Biochemist: What is the target, and where is the site?

Structural biologist: It is a MmcQ/YjbR family DNA-binding protein from Bacteroidales. The site spans strands, loops and part of a helix, mixing lysines with aromatic and other nonpolar residues.

Biochemist: The target sequence is: MDIETAREYCLAKKAVTECLPFDEYSLVMKVMNKMFVLIDLEGSNKICMKCDPEYAIELREHYSSIEGAYHFNKKYWNQIFLDGDVDDKLIKSLIDHAYEEVLKKFTKKMRAEYDALP

The starting nanobody, numbered sequentially rather than by an antibody scheme, is: EVQLVESGGGLVQPGGSLRLSCAASGRTISGYALAWYRQAPGKGRELVAGISSRGSTTYADSVKGRFTISRDNAKNTLYLQMNSLRPEDTAVYYCAALPSNLSDVSILDDDDYEYWGQGTLVTVSS

Predicted structure:
């Protein structure tokens, strides 16, 4: 899949918005103002995603295209090259996983606001 | 490459004040987003306050108006001034750092911060 397809997949999820909080080339996907995906717009075909720390280690061992994210806590953030050894099914699953990892960390207030949205 | 050490914790009575310090070493913190988190026994870690590299701040609702986060880049130190302390403020307080030029640190979660201190205990009790 390409980065535009990855972006569209993120935006289709409930309560997802996008912003450029770091620079004009780092497109961040947020839910309830918390980051779960960063898409590099400079032609690298790279995205960064939140991940369960044990799963992150497993993924890095099995896929050459998956490594610890630059600029983020590598325990909880992977980066992936979309033109590498990871297929579209897994990429979508990892985006789903990143979204769910953020939802797990919602406060009671954030969860109530999220649940009230359509 | 960045090491963070908290100090200033202790026992204080309700209504009292404490000032926490977080001394950084290895790298200057001038380009870093910084935060204080706390963890009470049996609970998850929660944000107390964050400060961007440019000085913009965010606060948890439970501490707003009572706590002030500040940074001194020349001393390579982050501070938390805690006033009007309550028993529910009892926790281990941790400082955290991420190299980032973000202006809005409210988008950061504890999983985003790269460097962490070992914590300092604050006990608010009569």
């Amino acid at each position: 899949m390409d980065i535009e397809t990855a972006r569209e997949y993120c935006l289709a999820k409930k309560a997802v918005t996008e912003c450029l909080p770091f620079d004009e080339y780092s497109l961040v996907m947020k839910v309830m103002n918390k980051m779960f995906v960063l898409i590099d717009l400079e032609g690298s075909n790279k995205i960064c995603m939140k991940c369960d720390p044990e799963y992150a280690i497993e993924l890095r061992e099995h896929y050459s295209s998956i490594e610890g994210a630059y600029h983020f806590n590598k325990k909880y953030w992977n980066q992936i090259f979309l033109d590498g050894d990871v297929d579209d099914k897994l990429i979508k699953s990892l985006i789903d996983h990143a979204y769910e990892e953020v939802l797990k960390k919602f406060t009671k207030k954030m969860r109530a606001e999220y649940d009230a949205l359509p | 490459e960045v090491q963070l050490v908290e100090s200033g914790g202790g026992l204080v009575q309700p209504g009292g004040s404490l000032r926490l310090s977080c001394a950084a070493s290895g790298r200057t913190i001038s380009g870093y987003a910084l935060a204080w988190y706390r963890q009470a026994p049996g609970k998850g870690r929660e944000l107390v306050a964050g400060i961007s590299s440019r000085g913009s701040t965010t606060y948890a609702d439970s501490v707003k108006g009572r706590f002030t986060i500040s940074r001194d880049n020349a001393k390579n130190t982050l501070y938390l001034q805690m006033n009007s302390l309550r028993p529910e403020d009892t926790a281990v307080y941790y400082c955290a750092a991420l190299p980032s030029n973000l202006s809005d640190v409210s988008i950061l979660d504890d999983d985003d911060y790269e460097y962490w201190g070992q914590g300092t205990l604050v006990t608010v009790s009569s």

Structural biologist: Every structure and binding effect we discuss is computed, not measured.

Biochemist: What does E114Q do in the binder's CDR3 loop?

Structural biologist: Glu114 only grazes target Phe72, Asn73 and Lys74. Predicted affinity rises, making this mutant the running best. Gln114 packs against target Phe72 and hydrogen-bonds to the backbone of Tyr70 and His71, probably because its amide can donate hydrogen bonds, unlike a carboxylate.

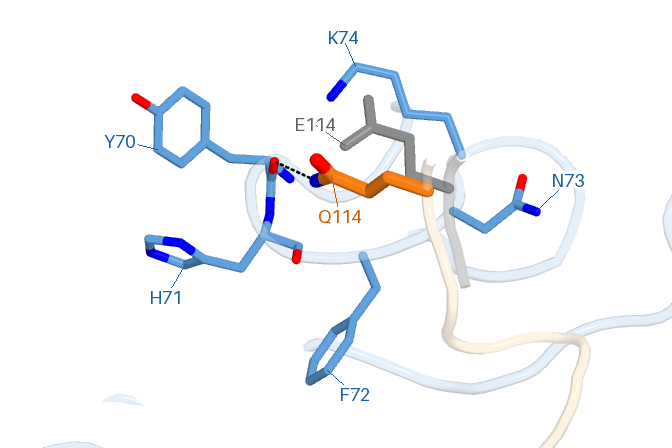
E114Q beside target residues Tyr70 to Lys74, with the old side chain gray, the new one orange and the target blue. Each close-up shows one of several predicted models, with close polar atoms joined by dashes; the discussion ignores those that don't recur across predictions.

Biochemist: And S52T/Y113W/Q114E?

Structural biologist: Ser52 in CDR2 has no stable contact, Tyr113's backbone bonds to target Asn73, and Gln114 holds the same loop. Predicted affinity falls. Positions 52 and 113 behave as before, while Glu114 trades its hydrogen bonds for a salt bridge to target Lys74, possibly a poor exchange here.

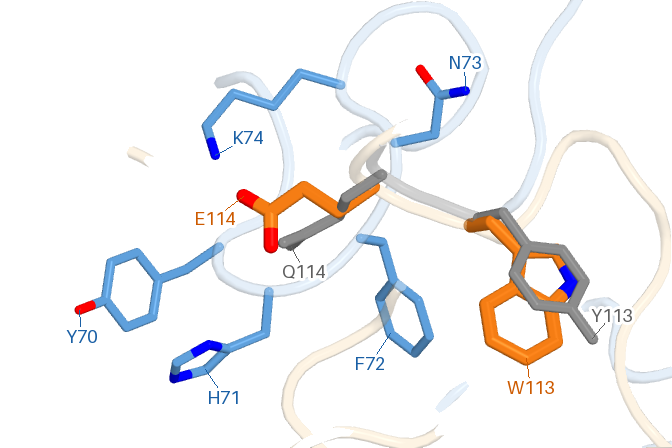
Q114E and Y113W beside target residues Tyr70 to Lys74.

Biochemist: What about P99F/I107E/Y113W?

Structural biologist: Pro99 has no steady partner, Ile107 rests against target Pro21 and Met35, and Tyr113 bonds to Asn73. Predicted affinity decreases. Phe99 and Trp113 make only glancing contact, and Glu107 pairs with target Lys30, which may not repay the lost nonpolar packing.

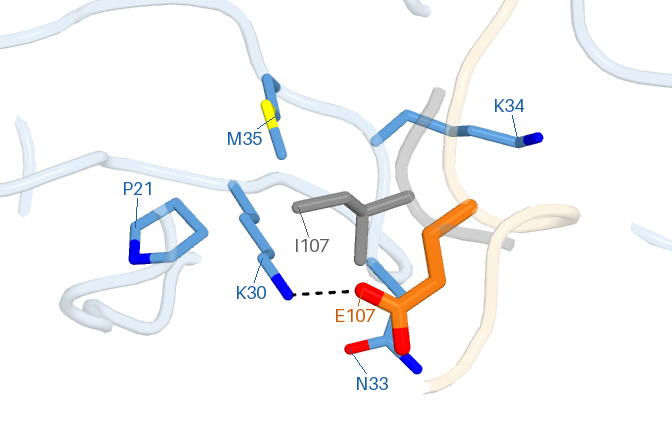
I107E near target Pro21, Lys30 and Met35.

Biochemist: How does S106G/I107G/Q114E fare?

Structural biologist: Ser106 hydrogen-bonds to target Asn33 and Lys34, Ile107 meets Pro21 and Met35, and Gln114 bonds to Tyr70 and His71. Predicted affinity falls sharply. Glu114 pairs with target Lys74, but Gly106 keeps only the Lys34 backbone bond and Gly107 scarcely makes contact. Adjacent glycines may also loosen the loop.

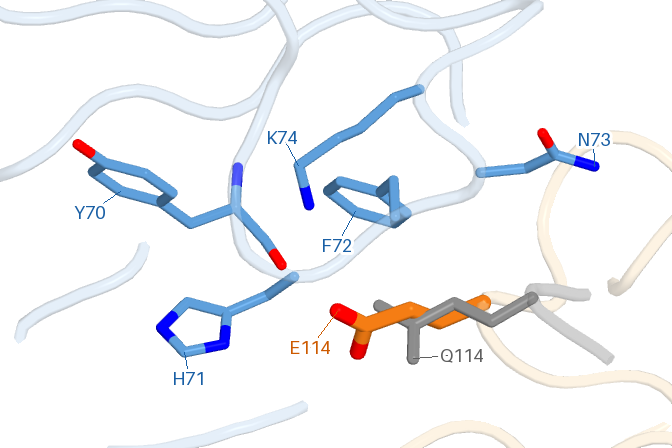
Q114E near target Phe72 and Lys74.

Biochemist: And I107W/D111M/D112V?

Structural biologist: Besides Ile107's packing, this changes Asp111 and Asp112, which form salt bridges with target Lys105 and Lys50, respectively. There is a large decrease in predicted affinity. All three replacements pack against the target, but that apparently cannot make up for the lost charge pairs.

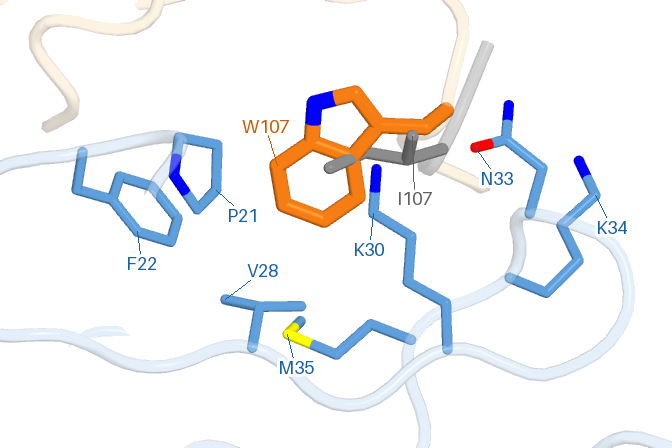
I107W near target Pro21, Phe22, Lys30, Asn33 and Met35.

Biochemist: What happens with S100F/N101R/S103N?

Structural biologist: Ser100 brushes target Phe22, Asn101 bonds to that residue's backbone, and Ser103 has no lasting contact. Predicted affinity increases, and this becomes the running best. Phe100 nestles against target Phe22, Leu38, His71 and Phe72, while Arg101 and Asn103 touch only lightly. The ring is the likeliest contributor, though it isn't isolated.

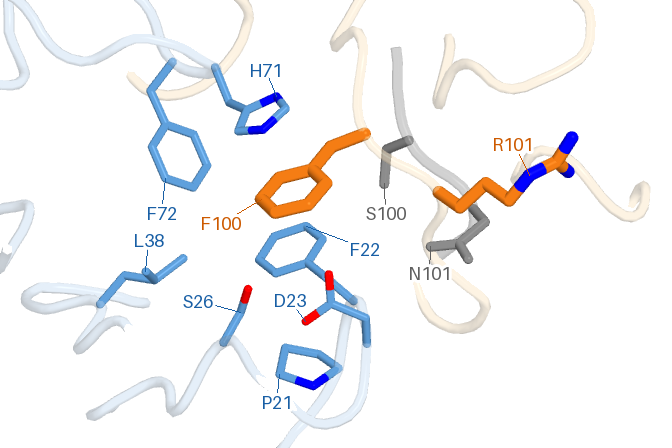
S100F and N101R near target Phe22, Leu38, His71 and Phe72.

Biochemist: And A33I/R101N/D112T?

Structural biologist: The binder's Ala33, in CDR1, has no steady partner, and Arg101 skims target Pro21 and Phe22. Asp112 pairs with target Lys50 and contacts Met35, Asn73 and Trp77. Predicted affinity falls. Ile33 and Asn101 add no firm contact. Thr112 meets target Phe72 and keeps Asn73, but losing Lys50 and Trp77 together may be costly.

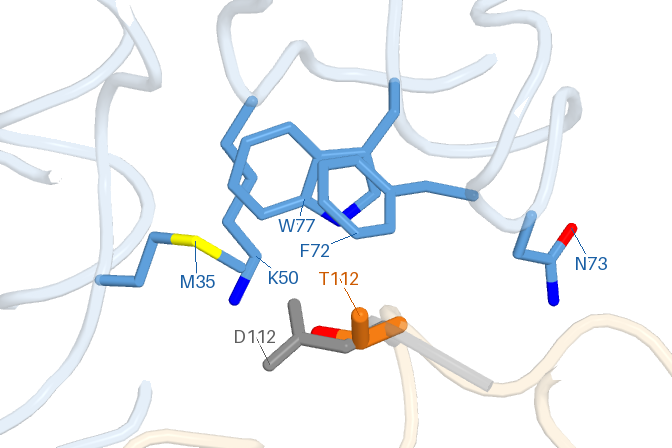
D112T near target Lys50, Phe72, Asn73 and Trp77.

Biochemist: What of R101L/I107L/L108I?

Structural biologist: Arg101 is peripheral, Ile107 lies against target Pro21 and Met35, and Leu108's backbone bonds to Lys34. Predicted affinity decreases steeply. Leu101 stays peripheral, Leu107 exchanges target Met35 for Asn33, and Ile108 loses the backbone bond. Side-chain branching may help set this stretch's shape.

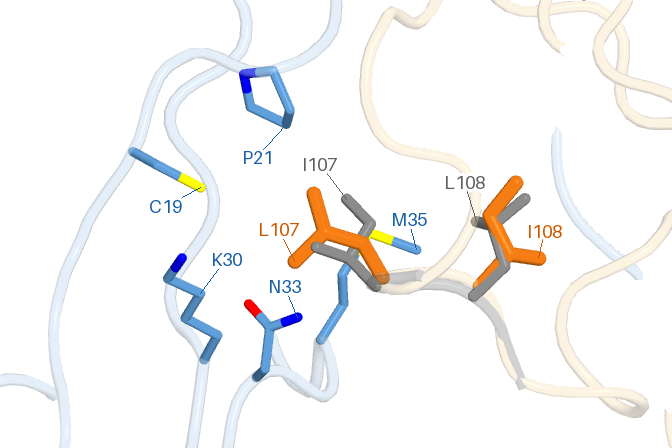
I107L and L108I near target Pro21, Asn33 and Met35.

Biochemist: And L102F/S106T/D112T?

Structural biologist: Leu102 touches target Phe22, Ser106 bonds to Asn33 and Lys34, and Asp112 holds Lys50, Asn73 and Trp77. Predicted affinity rises, giving a new running best. Phe102 reaches target Pro21, Met35 and Phe72, and Thr106 preserves both bonds. Thr112 gives up the salt bridge but this time retains target Trp77. Broader aromatic packing plausibly outweighs that loss.

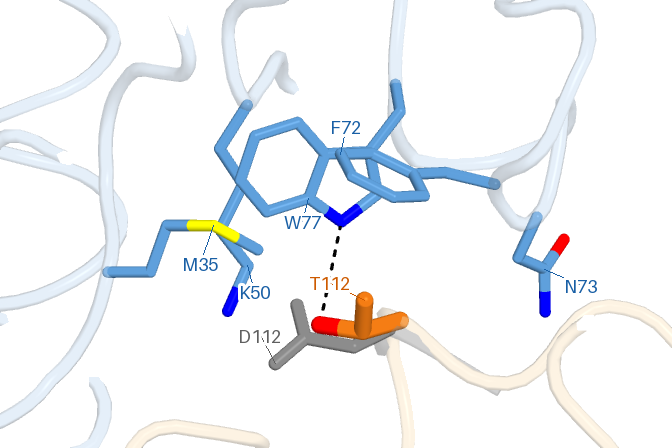
D112T among target Met35, Lys50, Phe72, Asn73 and Trp77.

Biochemist: How about L108Q/Y113T/Q114V?

Structural biologist: The existing residues hydrogen-bond to target Lys34, Asn73 and Tyr70, respectively. Predicted affinity falls greatly. The mutant cannot be placed reliably on the target, so contacts offer no explanation.

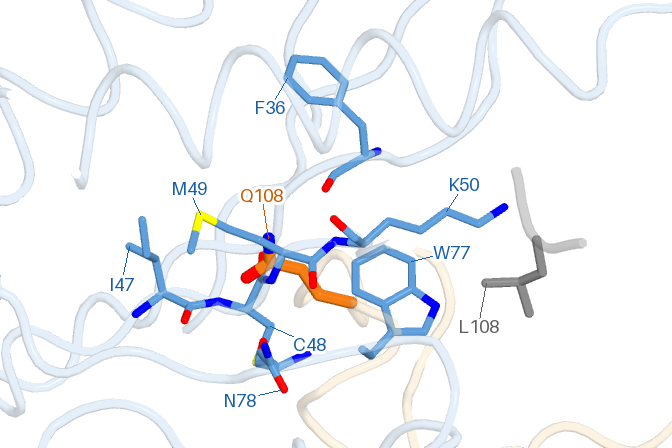
L108Q overlaid on the earlier design's pose, near target Phe36, Lys50 and Trp77.

Biochemist: What does F100S/F102L/N103K do?

Structural biologist: Phe100 contacts target Leu38, His71 and Phe72, Phe102 covers Pro21, Met35 and Phe72, and Asn103 now bonds to the backbone of Pro21 and Phe22. Predicted affinity decreases sharply. The replacements reach only target Pro21 or Phe22, suggesting that the rings' wider coverage and Asn103's bonds matter as a group.

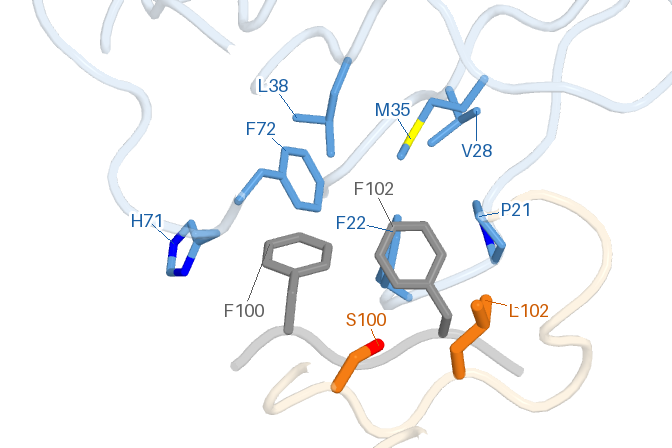
F102L and F100S near target Pro21, Phe22, Met35 and Phe72.

Biochemist: And P99Y alone?

Structural biologist: Pro99 now lies against target His71 and bonds to it through the backbone. The result is a large fall in predicted affinity. Tyr99 hardly reaches His71, and neighboring contacts shift. Proline's rigidity probably helps position the loop.

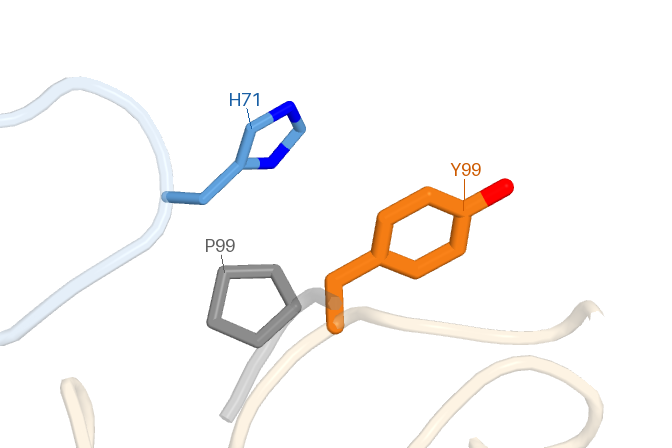
P99Y beside target His71.

Biochemist: What about N103D/T106G/Q114E?

Structural biologist: Asn103 bonds to target Pro21 and Phe22, Thr106 to Asn33 and Lys34, and Gln114 to Tyr70. Predicted affinity is essentially unchanged, so the running best stays. Asp103 and Gly106 keep their own backbone bonds, while Glu114 bonds to target Asn73 and pairs with Lys74. Gains and losses may cancel, so glutamate's effect at 114 seems to depend on context.

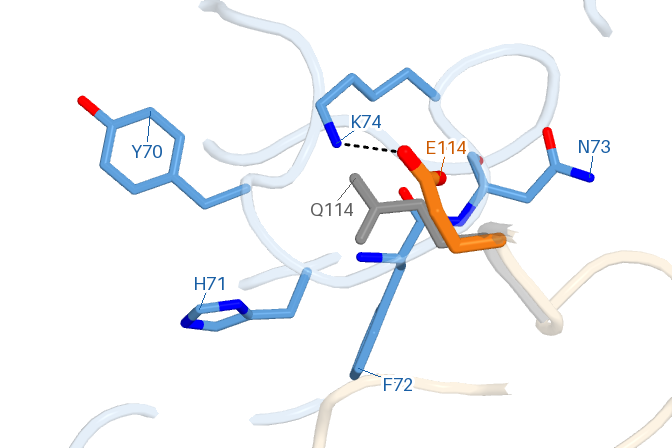
Q114E near target Phe72, Asn73 and Lys74.

Biochemist: And F102Y?

Structural biologist: Phe102 sits among target Pro21, Met35 and Phe72. Predicted affinity falls steeply. Tyr102 leaves those partners for target Phe22, presumably because its hydroxyl is poorly accommodated in that nonpolar space.

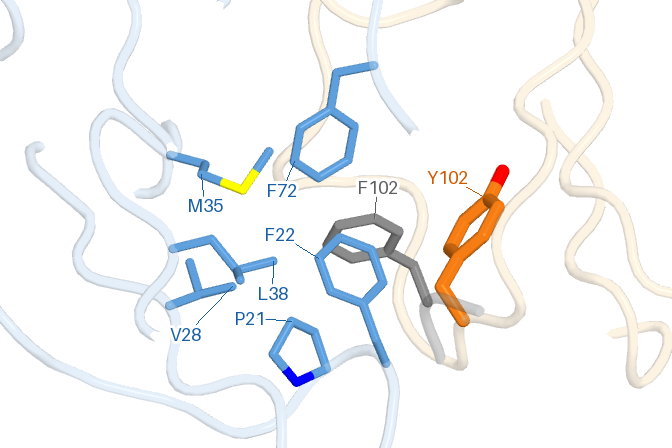
F102Y near target Pro21, Phe22, Met35 and Phe72.

Biochemist: How does F100E/F102V/Q114L compare?

Structural biologist: All three existing residues touch target Phe72, with Phe100 also on Leu38 and Phe102 on Met35. Predicted affinity decreases. Glu100 hydrogen-bonds to target His71, Val102 meets Pro21 and Phe22, and Leu114 makes little contact. The new bond probably cannot replace the packing around Phe72.

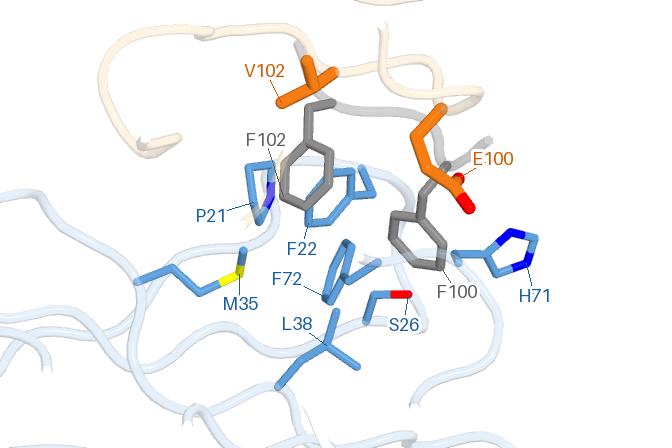
F100E and F102V near target Phe22, Leu38, His71 and Phe72.

Biochemist: And P99Y/F102L/I107E?

Structural biologist: Pro99 holds target His71, Phe102 covers Pro21, Met35 and Phe72, and Ile107 now touches Val28 and Asn33 and bonds to Met35's backbone. Predicted affinity decreases greatly. Tyr99 and Leu102 merely graze the target, and Glu107 has no stable partner. P99Y is damaging alone, so it could explain much of this.

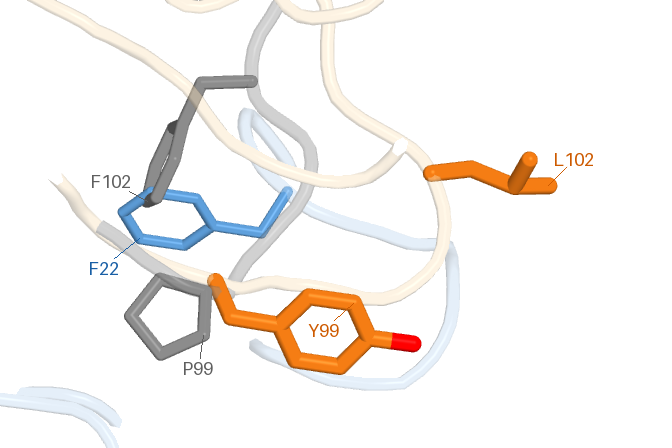
F102L and P99Y near target Phe22, with the old binder overlaid on the new pose.

Biochemist: What does L108D do?

Structural biologist: Leu108's backbone bonds to target Lys34. Predicted affinity falls sharply. Asp108 keeps that bond and adds a salt bridge to the same lysine, so its own contacts don't explain the result. Phe102 loses target Met35, hinting that leucine supports the loop's shape.

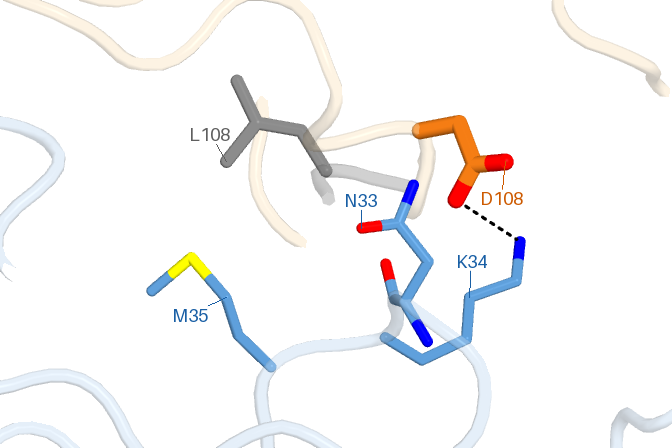
L108D beside target Asn33, Lys34 and Met35.

Biochemist: Which design is best overall?

Structural biologist: The one carrying S100F/N101R/L102F/S103N/S106T/D112T/E114Q. Predicted affinity rises greatly over the start, and its interface is modelled with confidence.

Its sequence is: EVQLVESGGGLVQPGGSLRLSCAASGRTISGYALAWYRQAPGKGRELVAGISSRGSTTYADSVKGRFTISRDNAKNTLYLQMNSLRPEDTAVYYCAALPFRFNDVTILDDDTYQYWGQGTLVTVSS

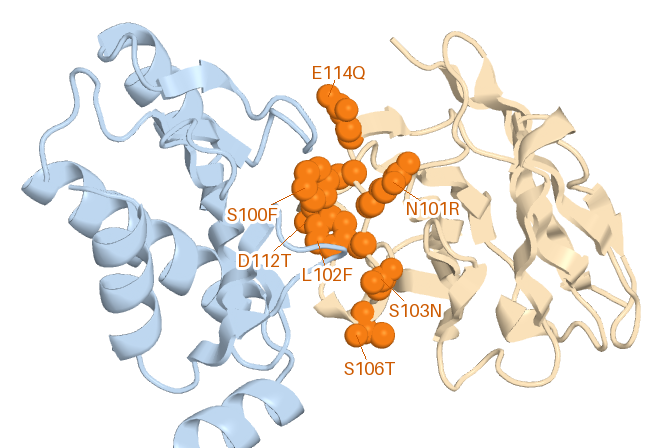
The final complex, with the target pale blue, the binder pale orange and side chains that differ from the start as orange spheres.

Biochemist: So what does this target want from a binder?

Structural biologist: The predictions favor an interface carried by CDR3, with phenylalanines at 100 and 102 covering target Pro21, Met35, Leu38, His71 and Phe72, and Pro99 beside His71. They favor keeping nonpolar Ile107 and Leu108, whose backbones bond to target Met35 and Lys34, and aspartates at 109 to 111 facing target Lys50 and Lys105.

Small hydrogen-bonding side chains suit binder positions 106 and 112, reaching target Asn33 and Trp77, and glutamine is the safer choice at 114. The clearest things to avoid are tyrosine at 99 or 102 and aspartate at 108. Every mutant replacing Ile107 also fares worse, though always alongside other mutations. In these predictions, an added salt bridge is no dependable substitute for nonpolar packing and backbone hydrogen bonds.